Client: Here is my target, a VapC family toxin of a type II toxin-antitoxin system from Rickettsiaceae: MYLLDSCTISYFMKGEVSVANKIKETSPAVVYTSTITQMEITYGLIRKFNNSHRYFDFFKDFISAITVLAFDENAALEAAEIKKNLEKKGTPIGAYDILIAGVAKSSDLVLVTSNIKEFKKIDDLNIENWRDK

And here is the starting 72-residue minibinder: MKEKIKEIKRLIKIFEDSGFLDDPEDDYRKLAKDFTERIKNFLEKRPEDINEKRLKAMLSFLRKLYKEYEAQ

Predicted complex (target, then binder):
């Protein structure tokens, strides 16, 4: 079960071949994202395009075919523990990334991200990168 | 569910037979081709996971794509 973050979905929509191939081969039934990622991508599309742009319509249909997880109480508890641990280590990461990691851990999902350097600072987080490097 | 699946397959066949999505210079058509192939793979490989919500989203995308096909 995979949780896609905003960078992964953005690379897919920009035509990155390795991400596109992984998405084509991965059933929508095992693919998740979060409302945090939905907000990030929606903001980026609204800022650059009006709401009627076909990329905005595509994104709405794409996420309607998968599972979008809310940032709920269990995710909040996990995110709080992540934040505490990162402060103890002196290794801060972005606030939205902490929330996304909380969603991934609370639902026992593999986080799919290209931002490996940031997320690897989080203990016991399963991470994959669908981009070629 | 059966009627949505039938329409999805019909629309995919139209795009495949015409080559409508085979435009290497159109970034959106490349994205649309990848998503169309994902829909096809899902219907073939994961029939146990088909539901009305997913079919509705997939059909919504394909119908919008078909309007572009008709307009050319």
């Amino acid at each position: 079960m995979y949780l896609l973050d905003s960078c992964t979905i953005s690379y897919f929509m920009k035509g990155e071949v390795s991400v596109a191939n992984k998405i084509k081969e991965t059933s929508p039934a095992v693919v998740y994202t979060s409302t945090i990622t939905q907000m990030e991508i929606t903001y980026g599309l609204i800022r650059k395009f009006n709401n009627s742009h076909r990329y905005f319509d595509f994104f709405k249909d794409f996420i309607s075919a998968i599972t979008v997880l809310a940032f709920d109480e269990n995710a909040a508890l996990e995110a709080a523990e992540i934040k505490k641990n990162l402060e103890k280590k002196g290794t801060p990461i972005g606030a939205y990334d902490i929330l996304i990691a909380g969603v991934a851990k609370s639902s026992d999902l593999v986080l799919v991200t290209s931002n490996i350097k940031e997320f690897k600072k989080i203990d016991d987080l399963n991470i994959e990168n669908w981009r070629d490097k | 569910m059966k009627e949505k699946i039938k329409e999805i397959k019909r629309l995919i066949k139209i795009f495949e037979d015409s080559g409508f999505l085979d435009d290497p210079e159109d970034d959106y058509r490349k994205l649309a081709k990848d998503f169309t192939e994902r829909i096809k793979n899902f219907l073939e490989k994961r029939p146990e996971d088909i539901n009305e919500k997913r079919l509705k989203a997939m059909l919504s995308f394909l119908r919008k794509l078909y309007k572009e096909y008709e307009a050319q």

How does it sit?

Consultant: All structures and binding effects here come from computation, not measurement. The binder rests mainly on its second and third helices. Its Tyr28, Leu31, Phe35 and Phe61 meet a largely aromatic target surface made of Phe12, Met13, Tyr55, Phe58 and Phe62. Its Arg38, Phe42 and Arg46 lie along the target's stretch from Ile23 to Pro28, and salt bridges reach the target's Lys24, Arg54 and Asp61.

Client: Taking the best design so far as the parent sequence, what does K64Q do? The binder's Lys64, in helix 3, forms a salt bridge with the target's Asp61.

Consultant: It scores far below the parent sequence, and no reliable binding pose emerges. Glutamine can hydrogen-bond but has no charge, so losing the attraction to Asp61 is the likely cause.

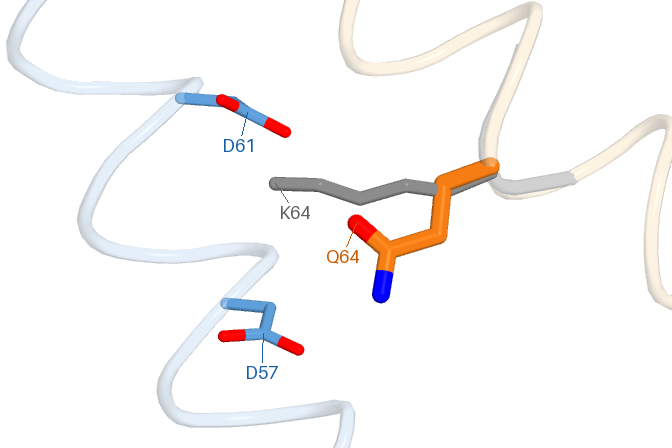
K64Q overlaid on the parent's pose near target Asp57 and Asp61, with the old side chain gray, the new one orange and target residues blue. Throughout, dashed lines are the polar contacts of just the one model drawn; the description keeps to bonds found in a majority of the models.

Client: What about D34E? Asp34, in the binder's helix 2, packs against the target's Lys24 and pairs with its charge.

Consultant: That is computed to be strongly unfavorable. Glu34 keeps the salt bridge and rests on the target's Ala20, but the binder's Asn41 loses its hydrogen bond to the Lys24 backbone. The longer side chain may disturb the local fit.

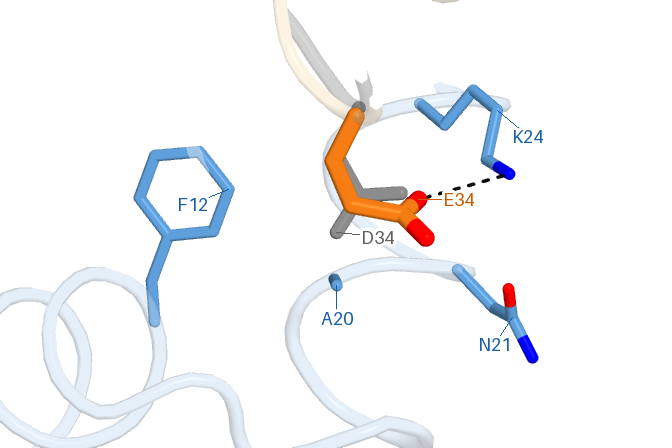
D34E beside target Phe12, Ala20, Asn21 and Lys24.

Client: The binder's Leu31, also in helix 2, nestles among the target's Phe12, Met13, Tyr55 and Phe58. How does L31M fare?

Consultant: It is far inferior by the score, and its placement on the target is uncertain. Methionine is hydrophobic too, so this pocket probably prefers leucine's compact, branched shape to a longer, more flexible chain.

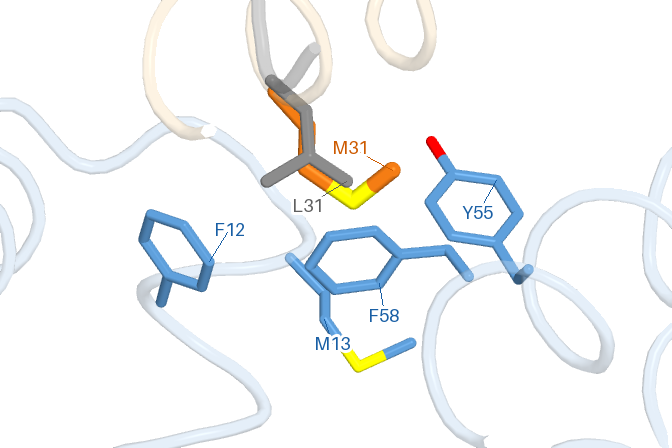
L31M with target Phe12, Met13, Tyr55 and Phe58.

Client: And F61I? Phe61, in the binder's helix 3, lies against the target's Phe58 and Asp61, with a backbone hydrogen bond to the latter.

Consultant: The variant scores far below the parent sequence and has no dependable pose. Isoleucine presumably cannot reproduce the flat face that a ring presents to Phe58.

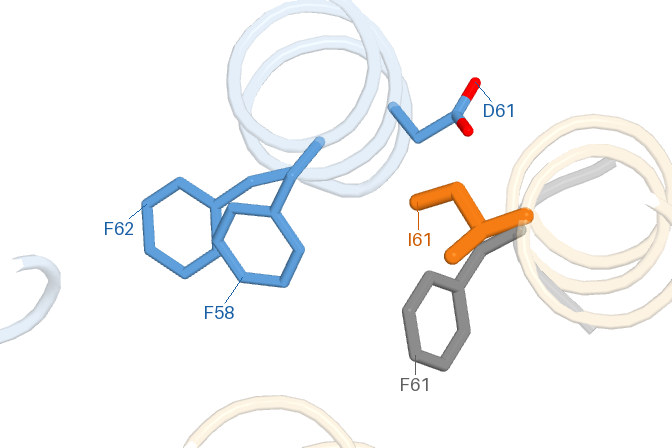
F61I overlaid on the parent's pose, with target Phe58, Asp61 and Phe62.

Client: Arg46, in a binder loop, leans on the target's Ser27. What happens with R46H?

Consultant: It is computed to be favorable and joins the parent sequence. His46 still touches Ser27, while the binder's Lys64 gains packing on the target's Asp57. A compact, mostly neutral side chain may suit this edge, though the contacts do not clearly explain the gain.

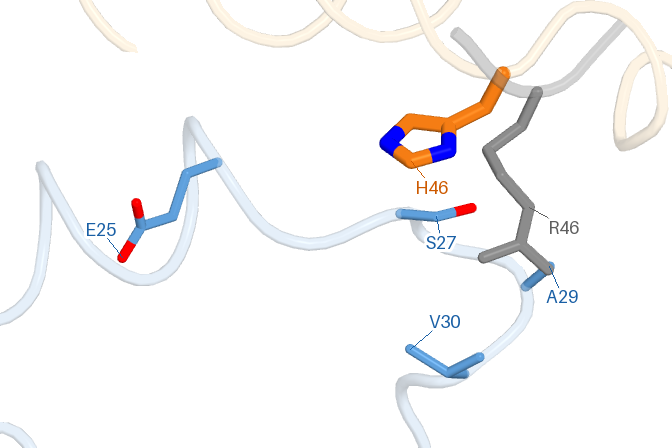
R46H near target Glu25, Ser27, Ala29 and Val30.

Client: What does F61L do, replacing the binder ring that meets the target's Phe58 and Asp61?

Consultant: It is strongly unfavorable in the computation, leaving no trustworthy pose. Leucine suits helices better than isoleucine does, so the similar result suggests that the missing ring is the trouble.

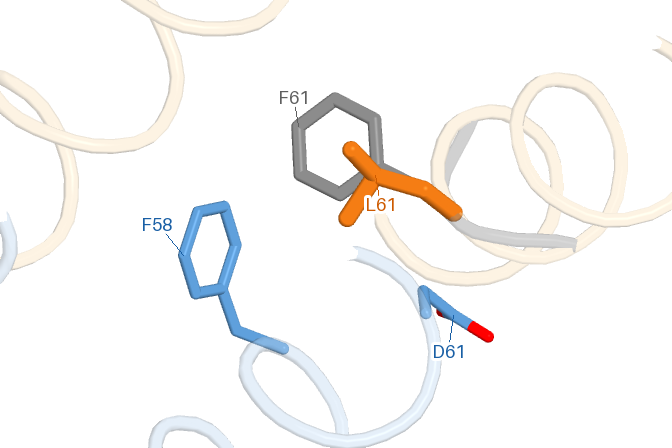
F61L overlaid on the parent's pose, beside target Phe58 and Asp61.

Client: And F61H, against those same target residues?

Consultant: It scores below the parent sequence, though less drastically. His61 retains the packing and backbone hydrogen bond, and the binder's Phe35 now touches the target's Asp61. A flat ring seems to preserve the pose, with the larger, less polar phenylalanine making the better partner for Phe58.

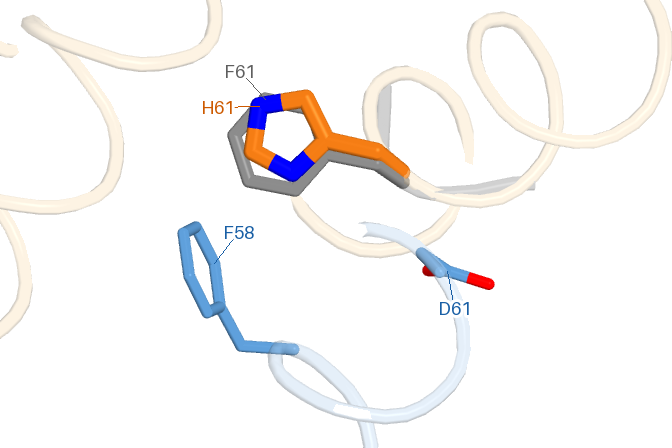
F61H against target Phe58 and Asp61.

Client: Met58, in the binder's helix 3, only grazes the target's Pro28. How does M58I compare?

Consultant: It scores about level with the parent sequence and is not kept. Ile58 makes no consistent target contact, so the original touch probably contributes little.

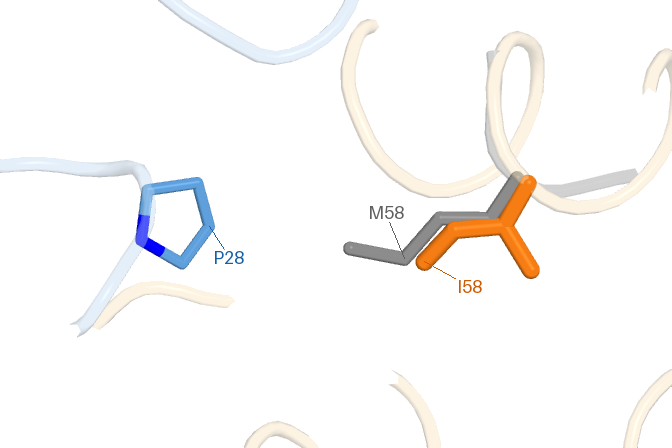
M58I near target Pro28.

Client: What about R38W? Arg38, in the binder's helix 2, packs on the target's Ile23, Lys24 and Pro28 and hydrogen-bonds to the backbone of Ile23 and Thr26.

Consultant: It is superior by the score, so the parent sequence now carries R46H+R38W. Trp38 keeps those interactions and reaches the target's Phe62 and Ile66. Elsewhere, the binder's Lys30 gains a hydrogen bond to the target's Gly15 backbone, while the binder's Arg54 loses one to the Ala65 backbone. An uncharged, hydrophobic side chain plausibly suits this nonpolar patch beside the positive Lys24.

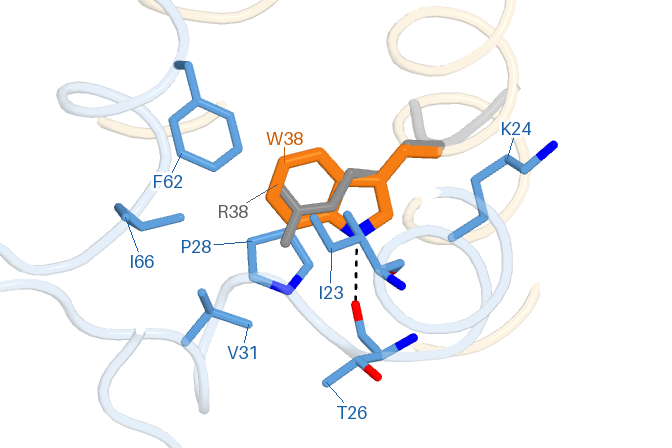
R38W among target Ile23, Lys24, Thr26, Pro28, Val31, Phe62 and Ile66.

Client: The binder's Tyr28, in helix 2, packs on the target's Arg54, Tyr55 and Phe58, with a backbone hydrogen bond to Tyr55. What does Y28N do?

Consultant: It is computed to be unfavorable. Asn28 touches only Arg54, and the binder's Asp26 loses its salt bridge to that residue. A small amide probably leaves too much of the aromatic surface uncovered.

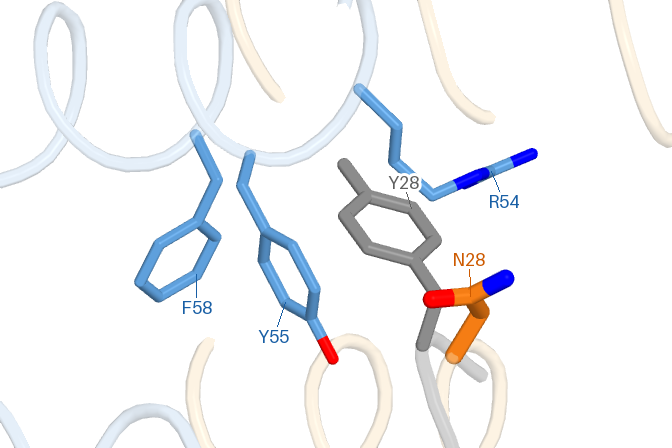
Y28N with target Arg54, Tyr55 and Phe58.

Client: And W38V? The binder's Trp38 spans the target's Ile23, Lys24, Pro28, Phe62 and Ile66, and bonds to the backbone of Ile23 and Thr26.

Consultant: The score is about unchanged, and tryptophan stays. Val38 packs only on Ile23 and Lys24, without the hydrogen bonds, and the binder's Arg29 comes near the target's like-charged Arg54. The contacts do not explain the tie, but it suggests that being nonpolar here counts for more than reach.

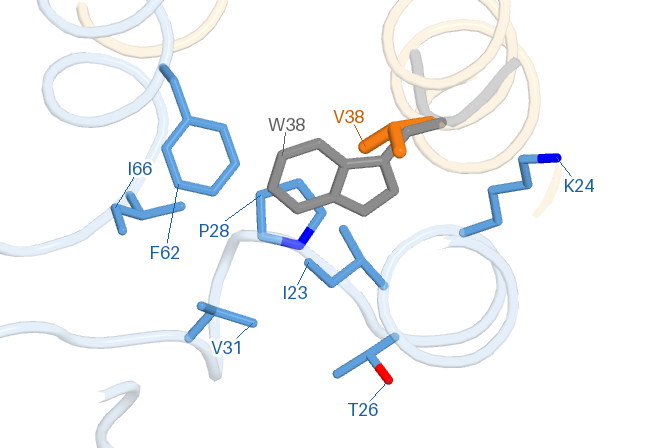
W38V among target Ile23, Lys24, Thr26, Pro28, Val31, Phe62 and Ile66.

Client: Glu68, in the binder's helix 3, forms a salt bridge with the target's Arg54. How does E68M fare?

Consultant: It is computed to be roughly neutral and is not adopted. Met68 packs on that arginine, the bridge from the binder's Asp26 disappears too, and the binder's Phe35 picks up contact with the target's Asp61. Packing may offset the lost charge pairs.

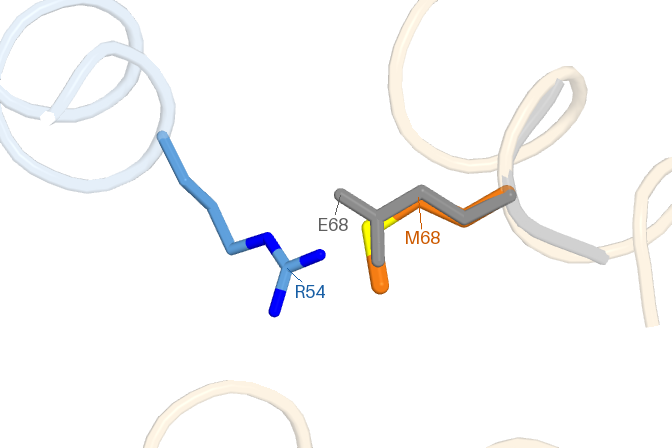
E68M beside target Arg54.

Client: What about E37A? The binder's Glu37, in helix 2, pairs with the target's Lys24.

Consultant: It scores much like the parent sequence, which stands. Ala37 simply rests against Lys24. The bridge looks dispensable, perhaps because the binder's Asp34 already pairs with that lysine.

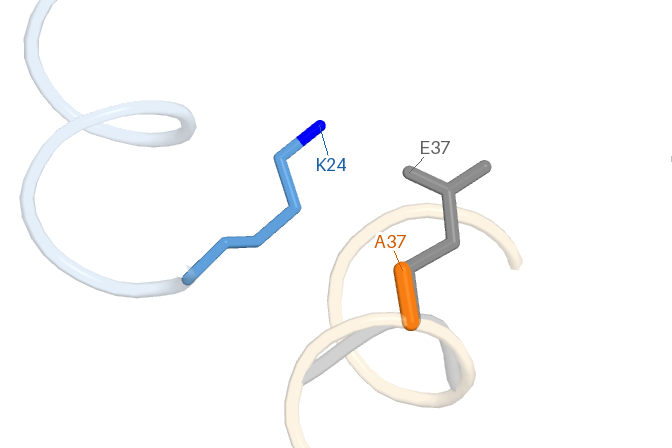
E37A beside target Lys24.

Client: The binder's Lys64 now packs on the target's Asp57 and bridges to Asp61. What does K64R do?

Consultant: The two are about equal by the score, so lysine remains. Arg64 bridges to both aspartates, while the binder's Lys30 loses its bond to the target's Gly15. Together with the glutamine result, this suggests that positive charge matters here and an extra bridge adds little.

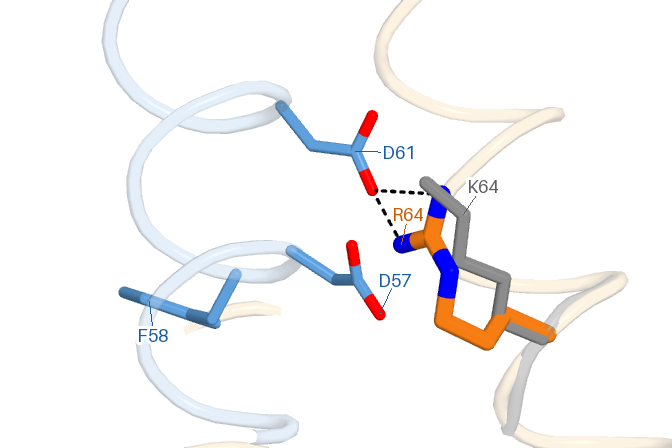
K64R with target Asp57, Phe58 and Asp61.

Client: And F35M? Phe35, in the binder's helix 2, sits against the target's Phe58 and Phe62.

Consultant: It is computed to make little difference and is left out. Met35 touches both rings, so this site apparently accepts a sizable hydrophobic side chain whether or not it is aromatic.

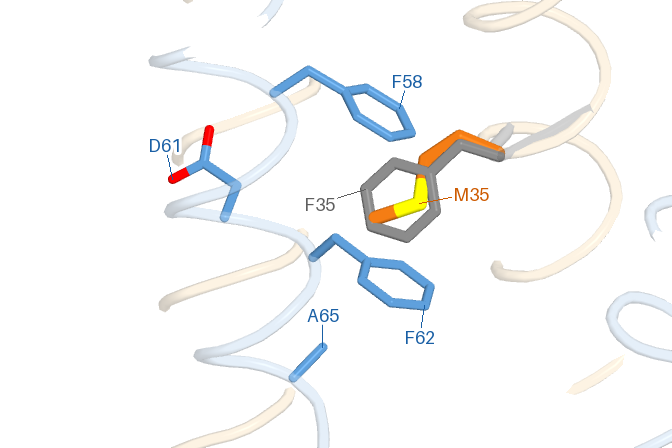
F35M near target Phe58, Asp61, Phe62 and Ala65.

Client: The binder's own Arg54, in helix 3, lies across the target's Pro28, Ala29 and Ala65. How does R54K compare?

Consultant: It scores on a par with the parent sequence, which keeps arginine. Lys54 covers the same residues, probably because both side chains offer a long hydrocarbon stem. The binder's Lys30 and Lys53 lose hydrogen bonds to the target backbone at no evident net cost.

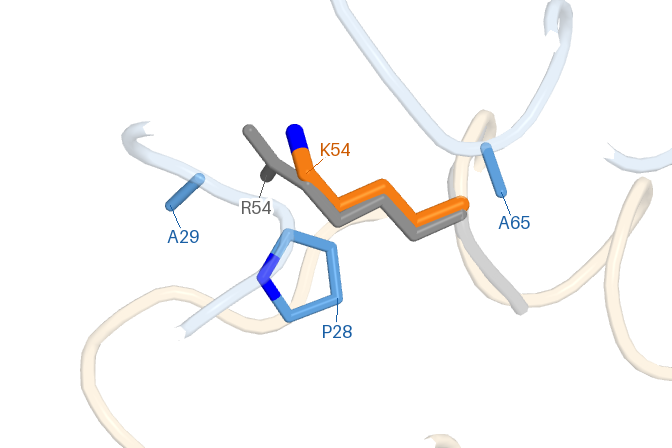
R54K with target Pro28, Ala29 and Ala65.

Client: Asp27, in the binder's helix 2, just brushes the target's Tyr55. What happens with D27S?

Consultant: The score hardly moves, and the substitution is not retained. Ser27 hydrogen-bonds to Tyr55, while the binder's Lys64 stops packing on the target's Asp57. The new bond may gain little over bonding to water.

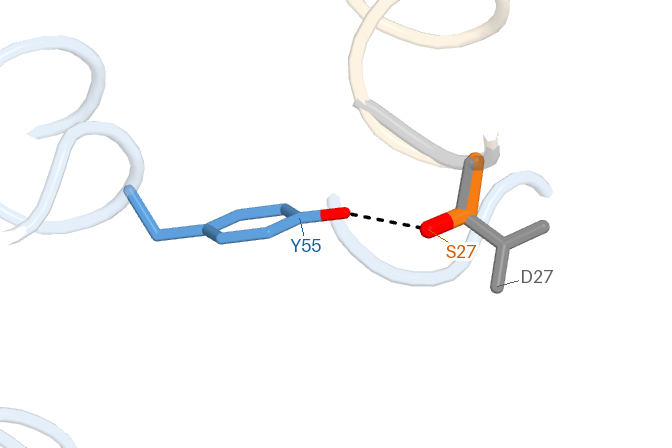
D27S beside target Tyr55.

Client: And E68L, where the binder's glutamate pairs with the target's Arg54?

Consultant: It ties approximately with the parent sequence, so glutamate stays. Leu68 packs on the arginine, and the bridge from the binder's Asp26 is lost, as with methionine. Either packing or charge pairing seems to serve here.

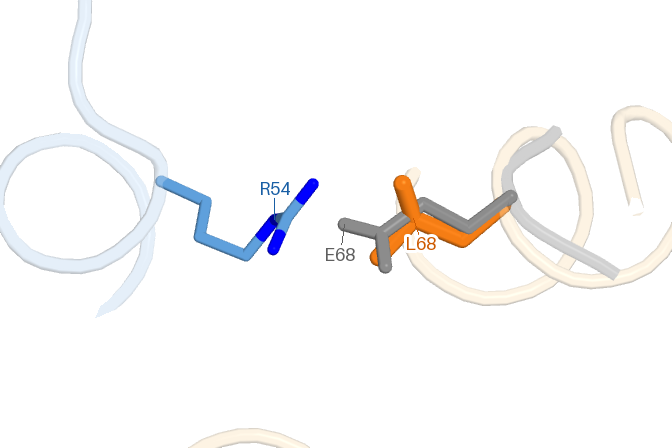
E68L beside target Arg54.

Client: Which design is best overall?

Consultant: The one carrying R46H+R38W. It scores far above the starting design, and its interface is predicted with confidence.

Its sequence is: MKEKIKEIKRLIKIFEDSGFLDDPEDDYRKLAKDFTEWIKNFLEKHPEDINEKRLKAMLSFLRKLYKEYEAQ

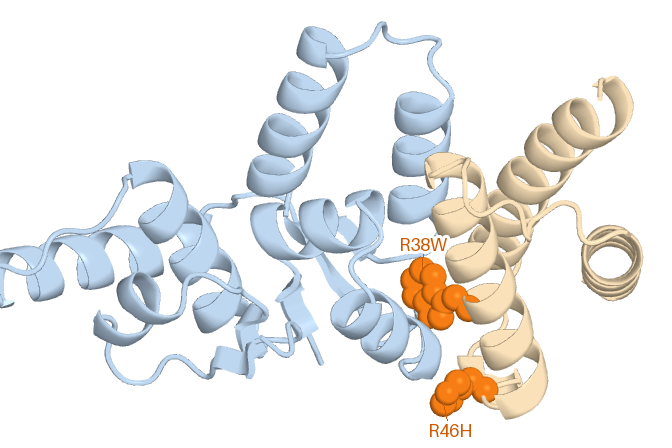
The final complex, with the target pale blue, the binder pale orange and the side chains that differ from the start as orange spheres.

Client: So what does this target want from a binder?

Consultant: The predictions favor close-fitting side chains on the target's aromatic surface, with binder Tyr28 over Tyr55, Leu31 in the pocket by Phe12 and Met13, and Phe61 against Phe58. They also favor lysine or arginine at binder position 64, facing the target's Asp61, and the short Asp34 beside its Lys24. At binder position 38, tryptophan or valine suits the patch around the target's Ile23, and at 46 histidine is preferred to arginine.

Binder position 35 accepts phenylalanine or methionine, and 27, 37, 54, 58 and 68 tolerate the substitutions tried, without a predicted gain. The predictions argue against neutralizing the binder's Lys64, lengthening Asp34 or Leu31, shrinking Tyr28 to a small polar residue, or exchanging Phe61 for a more polar ring or, worse, an aliphatic side chain.